Substitutions in a nanobody designed against the SEA domain of rat interphotoreceptor matrix proteoglycan 1

The target was the SEA domain of interphotoreceptor matrix proteoglycan 1 from Rattus norvegicus.

Target sequence: SEEKVEFSISLPNHRFKAELTNSRSPYYQELVGQSQLQLQKIFKKLPGFGEIRVLGFRPKKEEDGSSSTEIQLMAIFKRDHAESKGPESDLLSLDSNKIERERIHHGAIEDKQPEAYLTAADL

Starting nanobody, numbered sequentially rather than by an antibody scheme: QVQLVESGGGLVQPGGSLRLSCAASGFTFSKHEMTWVRQAPGKGPEWIADIKGSSPTIRDDSTKGRFTISRDNAKNTLYLQMTSLKPEDTALYYCTAYLPVKGLPGLYVTYRGPGTQVTVSS

Predicted complex (target, then binder):
């Protein structure tokens, strides 16, 4: 059986760019690819983990009026019926220290912060 | 357990109005961001609007000025007021709630309801 968990990750230090409203833009596609690769590395040790799929991005208004990026995601797990614990429980099993050590490098060409990464604070 | 149940959809003529409701339970409603999302057959999800506290935001330019998101924290209910409806607004509309995962700052589990169908047709 297949179990799916929709979740989001807030990137408070990552400015939301208008290109993220267009799924065909090179920036959008690049961020999807980098996010899926890095998150799959983090999630690969979870029991039954199959894949991470990026559903999209949305702006998140911060207290200072700026807009940061929020990634909308789906984690897909394959479970034996007898061993099912539920995907939410599996997300709670994530090692926050490992997430902090895994950096998602954002390779935006025109980004003034080309080394912007997902950090433990962003996860 | 978190539960979200949408209502208020239906068939409406172009130019008409509908008010969608989303009844929420199983979490502290007033403390959490809520959104409306729509999805038409063969298309990806479109995030229409969200509300954090009392601060609404309309995300989709095509619905700006026509749709209004609101919440009633005393009734644990989220609303979407839709006016000047167009055939392209035809979709399944569902609400979502974002609940933080304890111990993992910045990561939220998203809960959604089954949705309510809105069909705009003459």
């Amino acid at each position: 059986s297949e179990e799916k968990v929709e979740f989001s990750i807030s990137l408070p230090n990552h400015r939301f760019k208008a290109e993220l409203t267009n799924s065909r833009s090179p920036y959008y596609q690049e961020l999807v690819g980098q996010s899926q690769l890095q998150l799959q590395k983090i999630f690969k040790k979870l029991p039954g983990f199959g894949e991470i799929r990026v559903l999209g991005f949305r702006p998140k208004k911060e207290e200072d009026g700026s807009s940061s990026t929020e990634i909308q995601l789906m984690a897909i797990f394959k479970r034996d019926h007898a061993e099912s614990k539920g995907p939410e429980s599996d997300l709670l099993s994530l090692d926050s220290n490992k997430i902090e050590r895994e950096r998602i490098h954002h390779g935006a060409i025109e980004d003034k912060q080309p080394e912007a990464y997902l950090t433990a604070a962003d996860l | 357990q978190v539960q979200l149940v949408e209502s208020g959809g239906g068939l409406v003529q172009p130019g008409g109005s509908l008010r969608l409701s989303c009844a929420a339970s199983g979490f502290t409603f007033s403390k959490h961001e809520m959104t409306w999302v729509r999805q038409a057959p063969g298309k990806g999800p479109e995030w229409i609007a969200d509300i954090k506290g009392s601060s609404p935001t309309i995300r989709d330019d095509s619905t700006k000025g026509r749709f209004t998101i609101s919440r009633d924290n005393a009734k644990n209910t989220l609303y979407l007021q839709m006016t000047s409806l167009k055939p392209e607004d035809t979709a399944l509309y569902y609400c979502t709630a974002y609940l933080p995962v304890k111990g993992l700052p910045g990561l939220y589990v998203t809960y959604r309801g089954p949705g309510t169908q809105v069909t705009v047709s003459s």

All structures and binding outcomes described here were predicted by computation, and none was measured.

Round 1 introduced V109R in the binder's CDR3, and the substitution was computed to be highly favorable. With valine, the starting design had no reliable placement on the target. The arginine lay against target V5 and F7 and formed a salt bridge with E88 on a target helix. Arginine plausibly suited this site because its long aliphatic stem can cover nonpolar strand residues while its charged tip reaches a carboxylate. The V109R design became the incumbent, the running best on which subsequent substitutions were made.

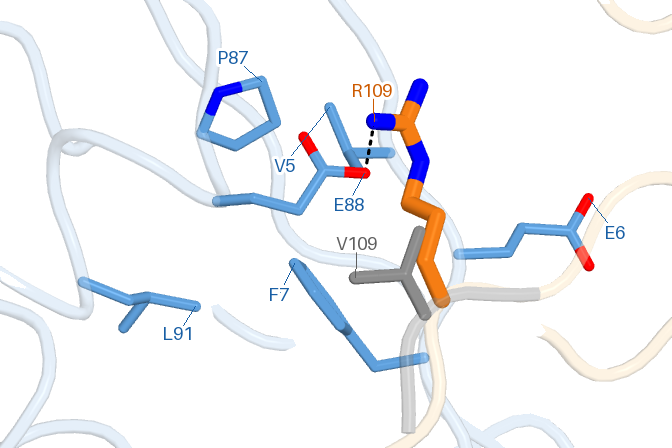
V109R near target V5, F7 and E88, with the old side chain in gray, the new one in orange and target residues in blue. Only one of the repeated predictions is pictured each time, with dashes for its possible hydrogen bonds; the description keeps to bonds found in a majority of the models.

In round 2, T35Q in CDR1 was computed to be strongly unfavorable. Threonine had only grazed target R58, whereas glutamine hydrogen-bonded to it. Binder Y98, however, lost its packing on R58 and formed hydrogen bonds to target S8 and E70, and binder T110 came away from S8. The longer side chain may have disturbed an arrangement worth more than the added bonds. T35 was retained.

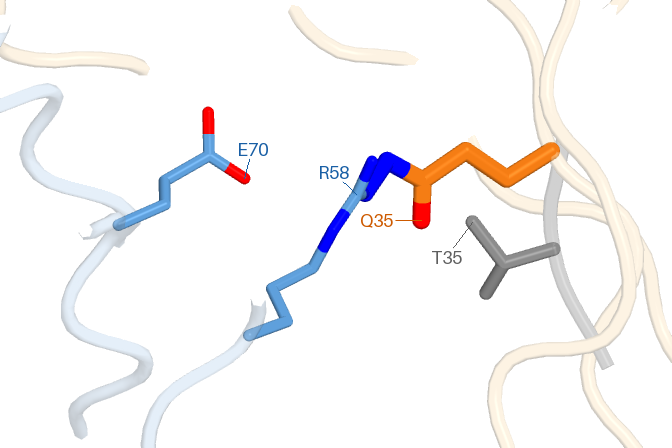
T35Q beside target R58 and E70.

Round 3 tested P105Y in CDR3, which was computed to be unfavorable. Proline had made no persistent contact with the target. Tyrosine packed against target A121 and D122, and its backbone hydrogen-bonded with those of A120, D122 and L123 at the target's C terminus. These gains did not explain the outcome, although removing proline may have cost the loop useful rigidity. The incumbent stood.

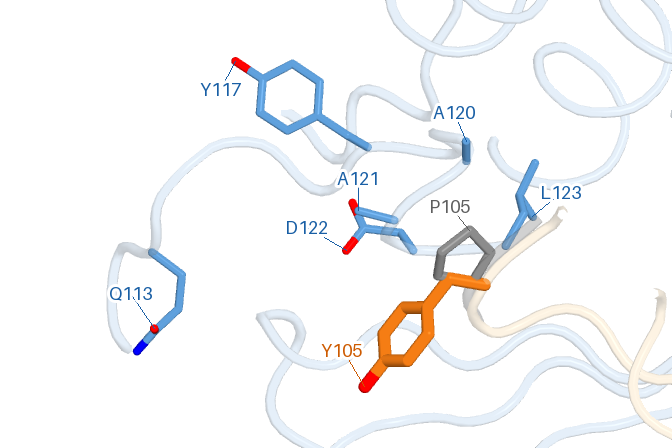
P105Y with target Y117 and A120 through L123.

L104F, in round 4, was computed to be neutral and was not adopted. This CDR3 leucine had rested on target L91, L92 and D95, while phenylalanine lay on L94, D95, S96 and I99, with binder V101 picking up the contact to L91. One patch of packing appeared to have been exchanged for another of similar value.

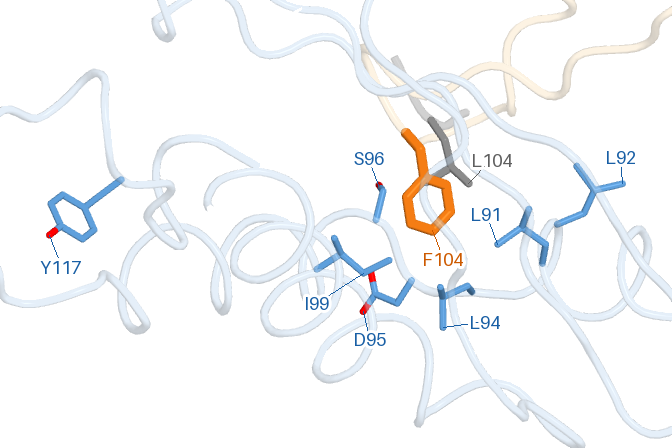
L104F among target L91, L92, L94, D95, S96 and I99.

For G103L in CDR3, the computed effect in round 5 was negligible. Glycine had just brushed target L92. Leucine reached the hydrophobic target residues I42, F43, L46 and L91 and made a main-chain hydrogen bond with L91. The binder also moved on the target, so that its Y98 lost packing on target R58 and a hydrogen bond to Q72, and its G106 lost backbone pairing with target S10. Those losses probably offset the new burial, and glycine was kept.

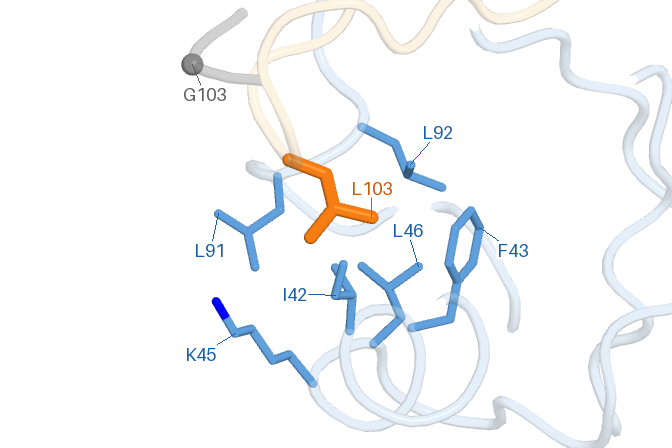
G103L near target I42, F43, L46 and L91, with the previous binder superimposed on the new pose.

Round 6 made the CDR3 substitution L107F, computed to be unfavorable. Leucine had packed on target strand residues F7 and I9. Phenylalanine kept both and extended to F43 and Y117, but binder T110 lost contact with target S8, and binder E33 came close to the like-charged target E70. The larger ring may have been accommodated at the expense of the surrounding fit. It was not carried forward.

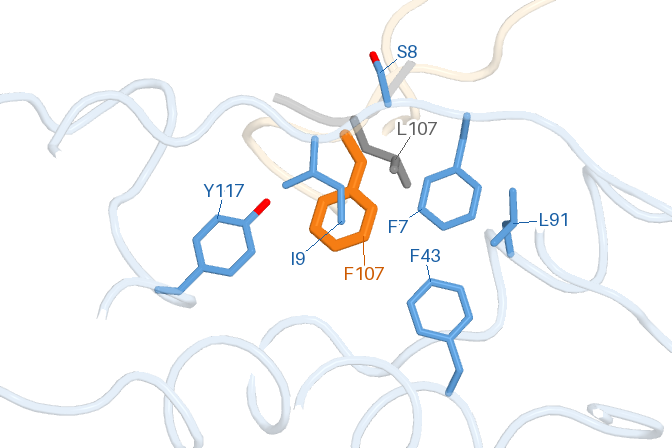
L107F with target F7, I9, F43 and Y117.

In round 7, E33W in CDR1 was computed to be highly unfavorable. The glutamate had formed a salt bridge with target R58, and with tryptophan the binder could no longer be placed with confidence. Loss of the charge pair, the bulk of the indole, or both could have been responsible. The incumbent kept E33.

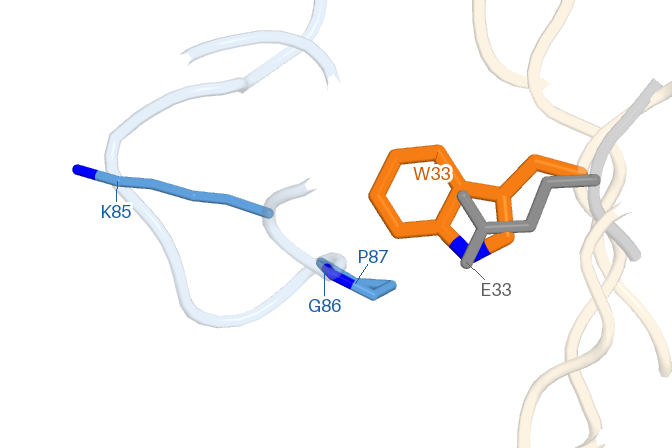
E33W with target K85, G86 and P87, the previous binder being overlaid on the new pose.

Y98E in CDR3 followed in round 8 and was computed to be unfavorable. Tyrosine had packed on target S8 and R58 and hydrogen-bonded to R58 and Q72. Glutamate bonded to S8 and formed a salt bridge with R58, but sat near the acidic target E70. Meanwhile, binder E33 lost its own bridge to R58, and binder W47 lost contact with Q72. The new acid seemed to replace an existing charge pair while adding repulsion and giving up aromatic packing, and it was discarded.

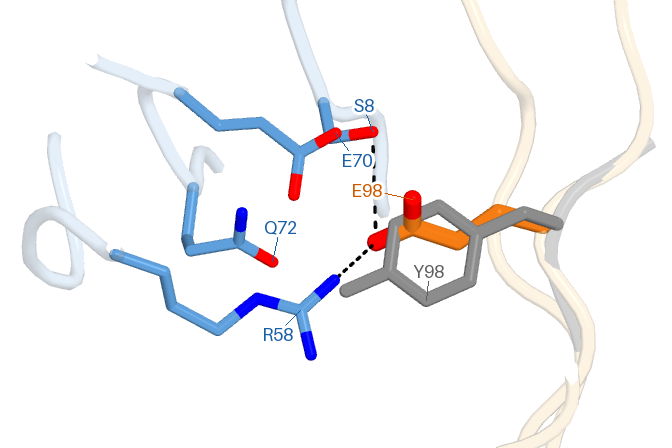
Y98E amid target S8, R58, E70 and Q72.

Round 9 introduced G106H in CDR3, which was computed to be slightly favorable. Glycine had offered only a main-chain hydrogen bond with target S10. Histidine preserved it and added packing against target S10, P12, D122 and L123. Covering extra surface without disturbing the backbone pairing could account for a small gain. The design carrying G106H+V109R became the incumbent.

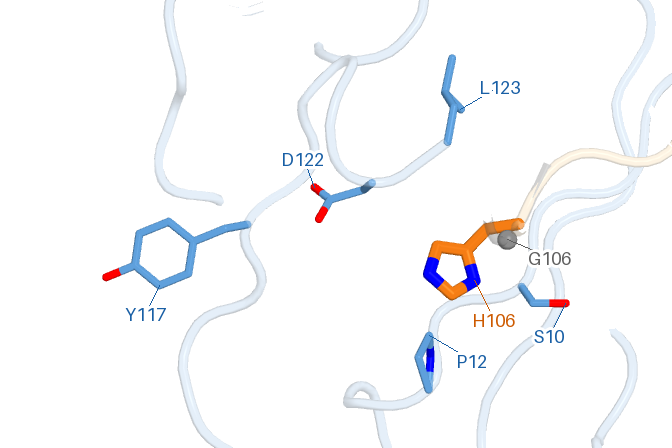
G106H near target S10, P12, D122 and L123.

In round 10, Y108T in CDR3 was computed to make little difference. Both residues paired with target S8 through the backbone, suggesting that the main chain mattered more here than the ring. Nearby packing was redistributed, with binder L107, for example, trading target I9 for L91. Tyrosine remained in the incumbent.

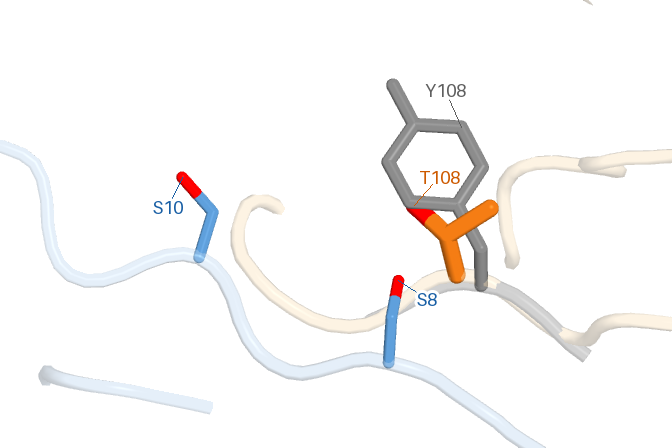
Y108T alongside target S8 and S10.

Round 11 tested R59W in CDR2, and this was computed to be modestly favorable. The binder's arginine had packed on target P59 and hydrogen-bonded to its backbone, but had also placed a positive charge close to target R58. Tryptophan gave up the hydrogen bond and spread over target P59, K60, K61 and S67, while binder W47 gained contact with target F57. Relief of repulsion and aromatic packing on the proline were both plausible contributors. R59W+G106H+V109R became the incumbent.

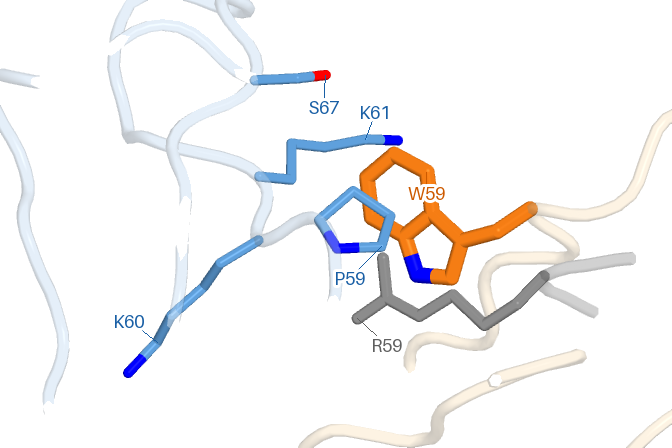
R59W with target P59, K60, K61 and S67.

R109H, in round 12, was computed to be slightly unfavorable. Histidine still touched target E88 but lacked the salt bridge and the packing on V5 and F7, and binder L104 slipped from target L91 and L92 to L94. Arginine's reach and charge appeared useful, and it was retained. The penalty was small, however, so those contacts alone probably did not explain the large advantage over valine in round 1.

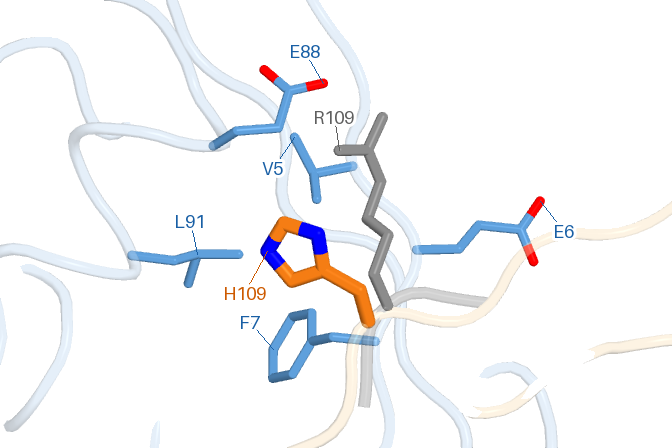
R109H near target V5, F7 and E88.

Round 13 examined W59Y, computed to be neutral. Tyrosine kept the packing on target P59 and replaced contacts with K60, K61 and S67 by hydrogen bonds to target R58 and the P59 backbone. Binder Y98 lost its hydrogen bonds to target R58 and Q72. The tie suggested that either uncharged aromatic residue could serve here, and that the indole's wider footprint was not essential. The incumbent kept tryptophan.

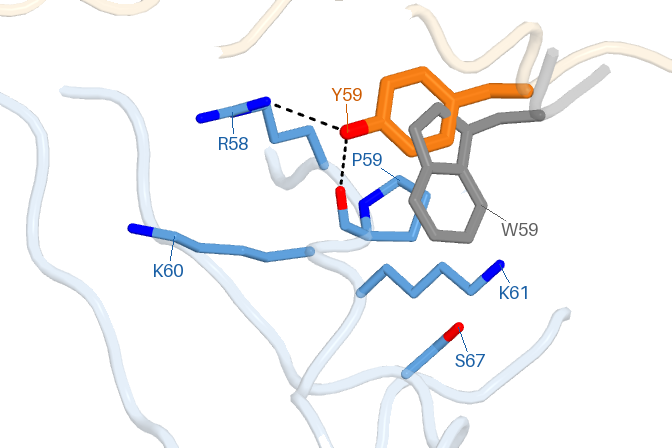
W59Y beside target R58, P59, K60, K61 and S67.

In round 14, H106M was computed to have no appreciable effect. Methionine maintained the backbone bond with target S10 and the packing on S10 and P12, but not histidine's contacts with D122 and L123. Those terminal contacts therefore seemed dispensable. The incumbent was unchanged.

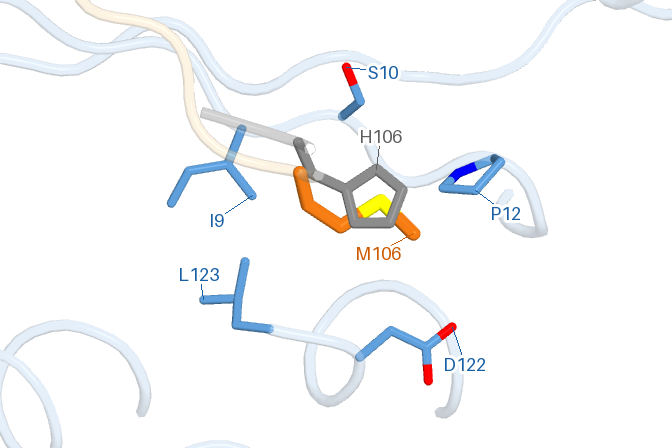
H106M with target S10, P12, D122 and L123.

The reversion H106G, in round 15, was also computed to be neutral. Glycine lost all of histidine's side-chain packing but held the backbone bond with target S10, and binder L104, P105 and L107 found new contacts with target R101, H105 and I104, respectively. Histidine stayed, but its slight advantage in round 9 was not reproduced with binder W59 present and was best regarded as marginal.

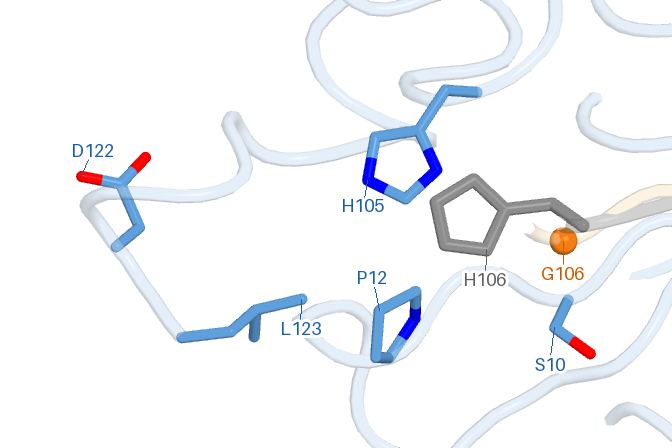
H106G near target S10, P12, H105, D122 and L123.

Round 16 tried H106F, for which the computed outcome was again essentially unchanged. Phenylalanine shared histidine's contacts with target D122 and L123 but leaned on S96 and L118 instead of S10 and P12. The backbone bond with S10 persisted, as it had for every residue tried here, which probably explained the position's tolerance. Phenylalanine was not adopted.

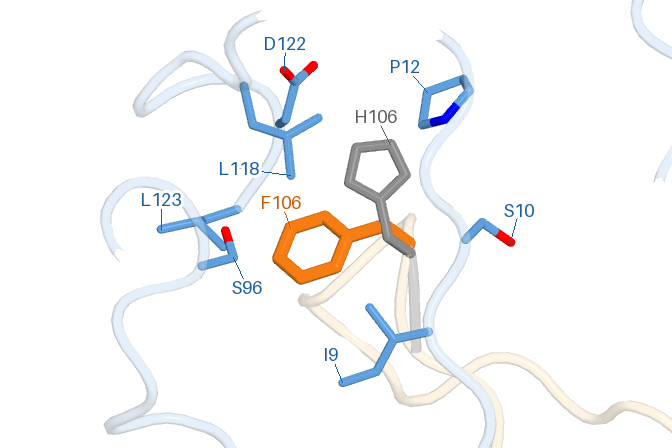
H106F among target S10, S96, L118, D122 and L123.

In round 17, T110V in CDR3 was computed to be neutral. Like threonine, valine paired with the backbone of target E6 and packed on F7 and S8, and it added packing on E6. Binder W47 exchanged target F57 for L55. The two side chains have a similar beta-branched shape, so the hydroxyl appeared to contribute little. Threonine was kept.

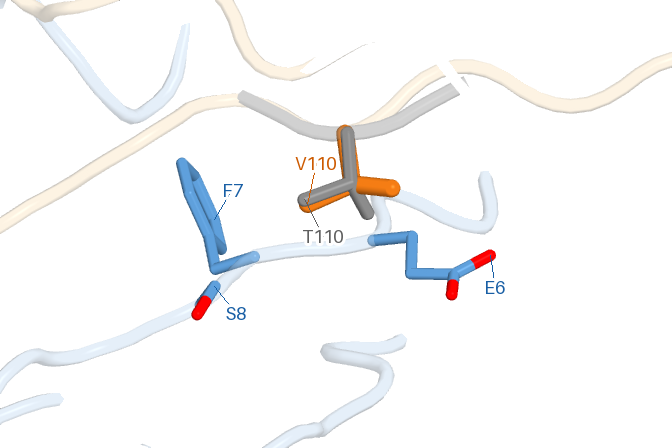
T110V alongside target E6, F7 and S8.

The best design overall carried R59W+G106H+V109R. It was computed to be far more favorable than the starting nanobody and had a confidently predicted interface, with V109R providing the only large step.

Final sequence: QVQLVESGGGLVQPGGSLRLSCAASGFTFSKHEMTWVRQAPGKGPEWIADIKGSSPTIWDDSTKGRFTISRDNAKNTLYLQMTSLKPEDTALYYCTAYLPVKGLPHLYRTYRGPGTQVTVSS

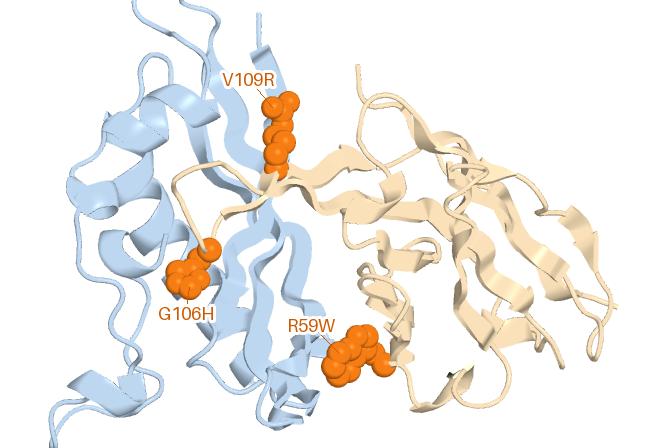
The whole final complex, with the target in pale blue, the binder in pale orange and the side chains changed by R59W+G106H+V109R as orange spheres.

Taken together, the predictions favored a CDR3 laid along the target strand from V5 to S10, with binder positions 106, 108 and 110 pairing through the backbone with target S10, S8 and E6. These positions tolerated the side chains tried, whereas those between them were more selective. Binder position 109 did best with arginine, spanning target V5, F7 and E88, and position 107 preferred leucine to phenylalanine against target F7 and I9. Either of those hydrophobic residues served at binder position 104, near the target's L91 to I99 stretch.

The predictions also favored preserving the group around target R58, where binder E33 and D50 supplied negative charge and W47 and Y98 supplied aromatic packing. An uncharged aromatic residue at binder position 59 suited target P59, and binder R112 formed a further salt bridge with target E6, although W47, D50 and R112 were never varied. The changes to avoid in the binder were tryptophan in place of the acid at 33, the longer glutamine at 35, an acid at 98 near target E70, tyrosine in place of proline at 105 and, more mildly, a positive charge at 59. Added contacts tended to improve predicted binding only when the strand pairing and the R58 group remained intact.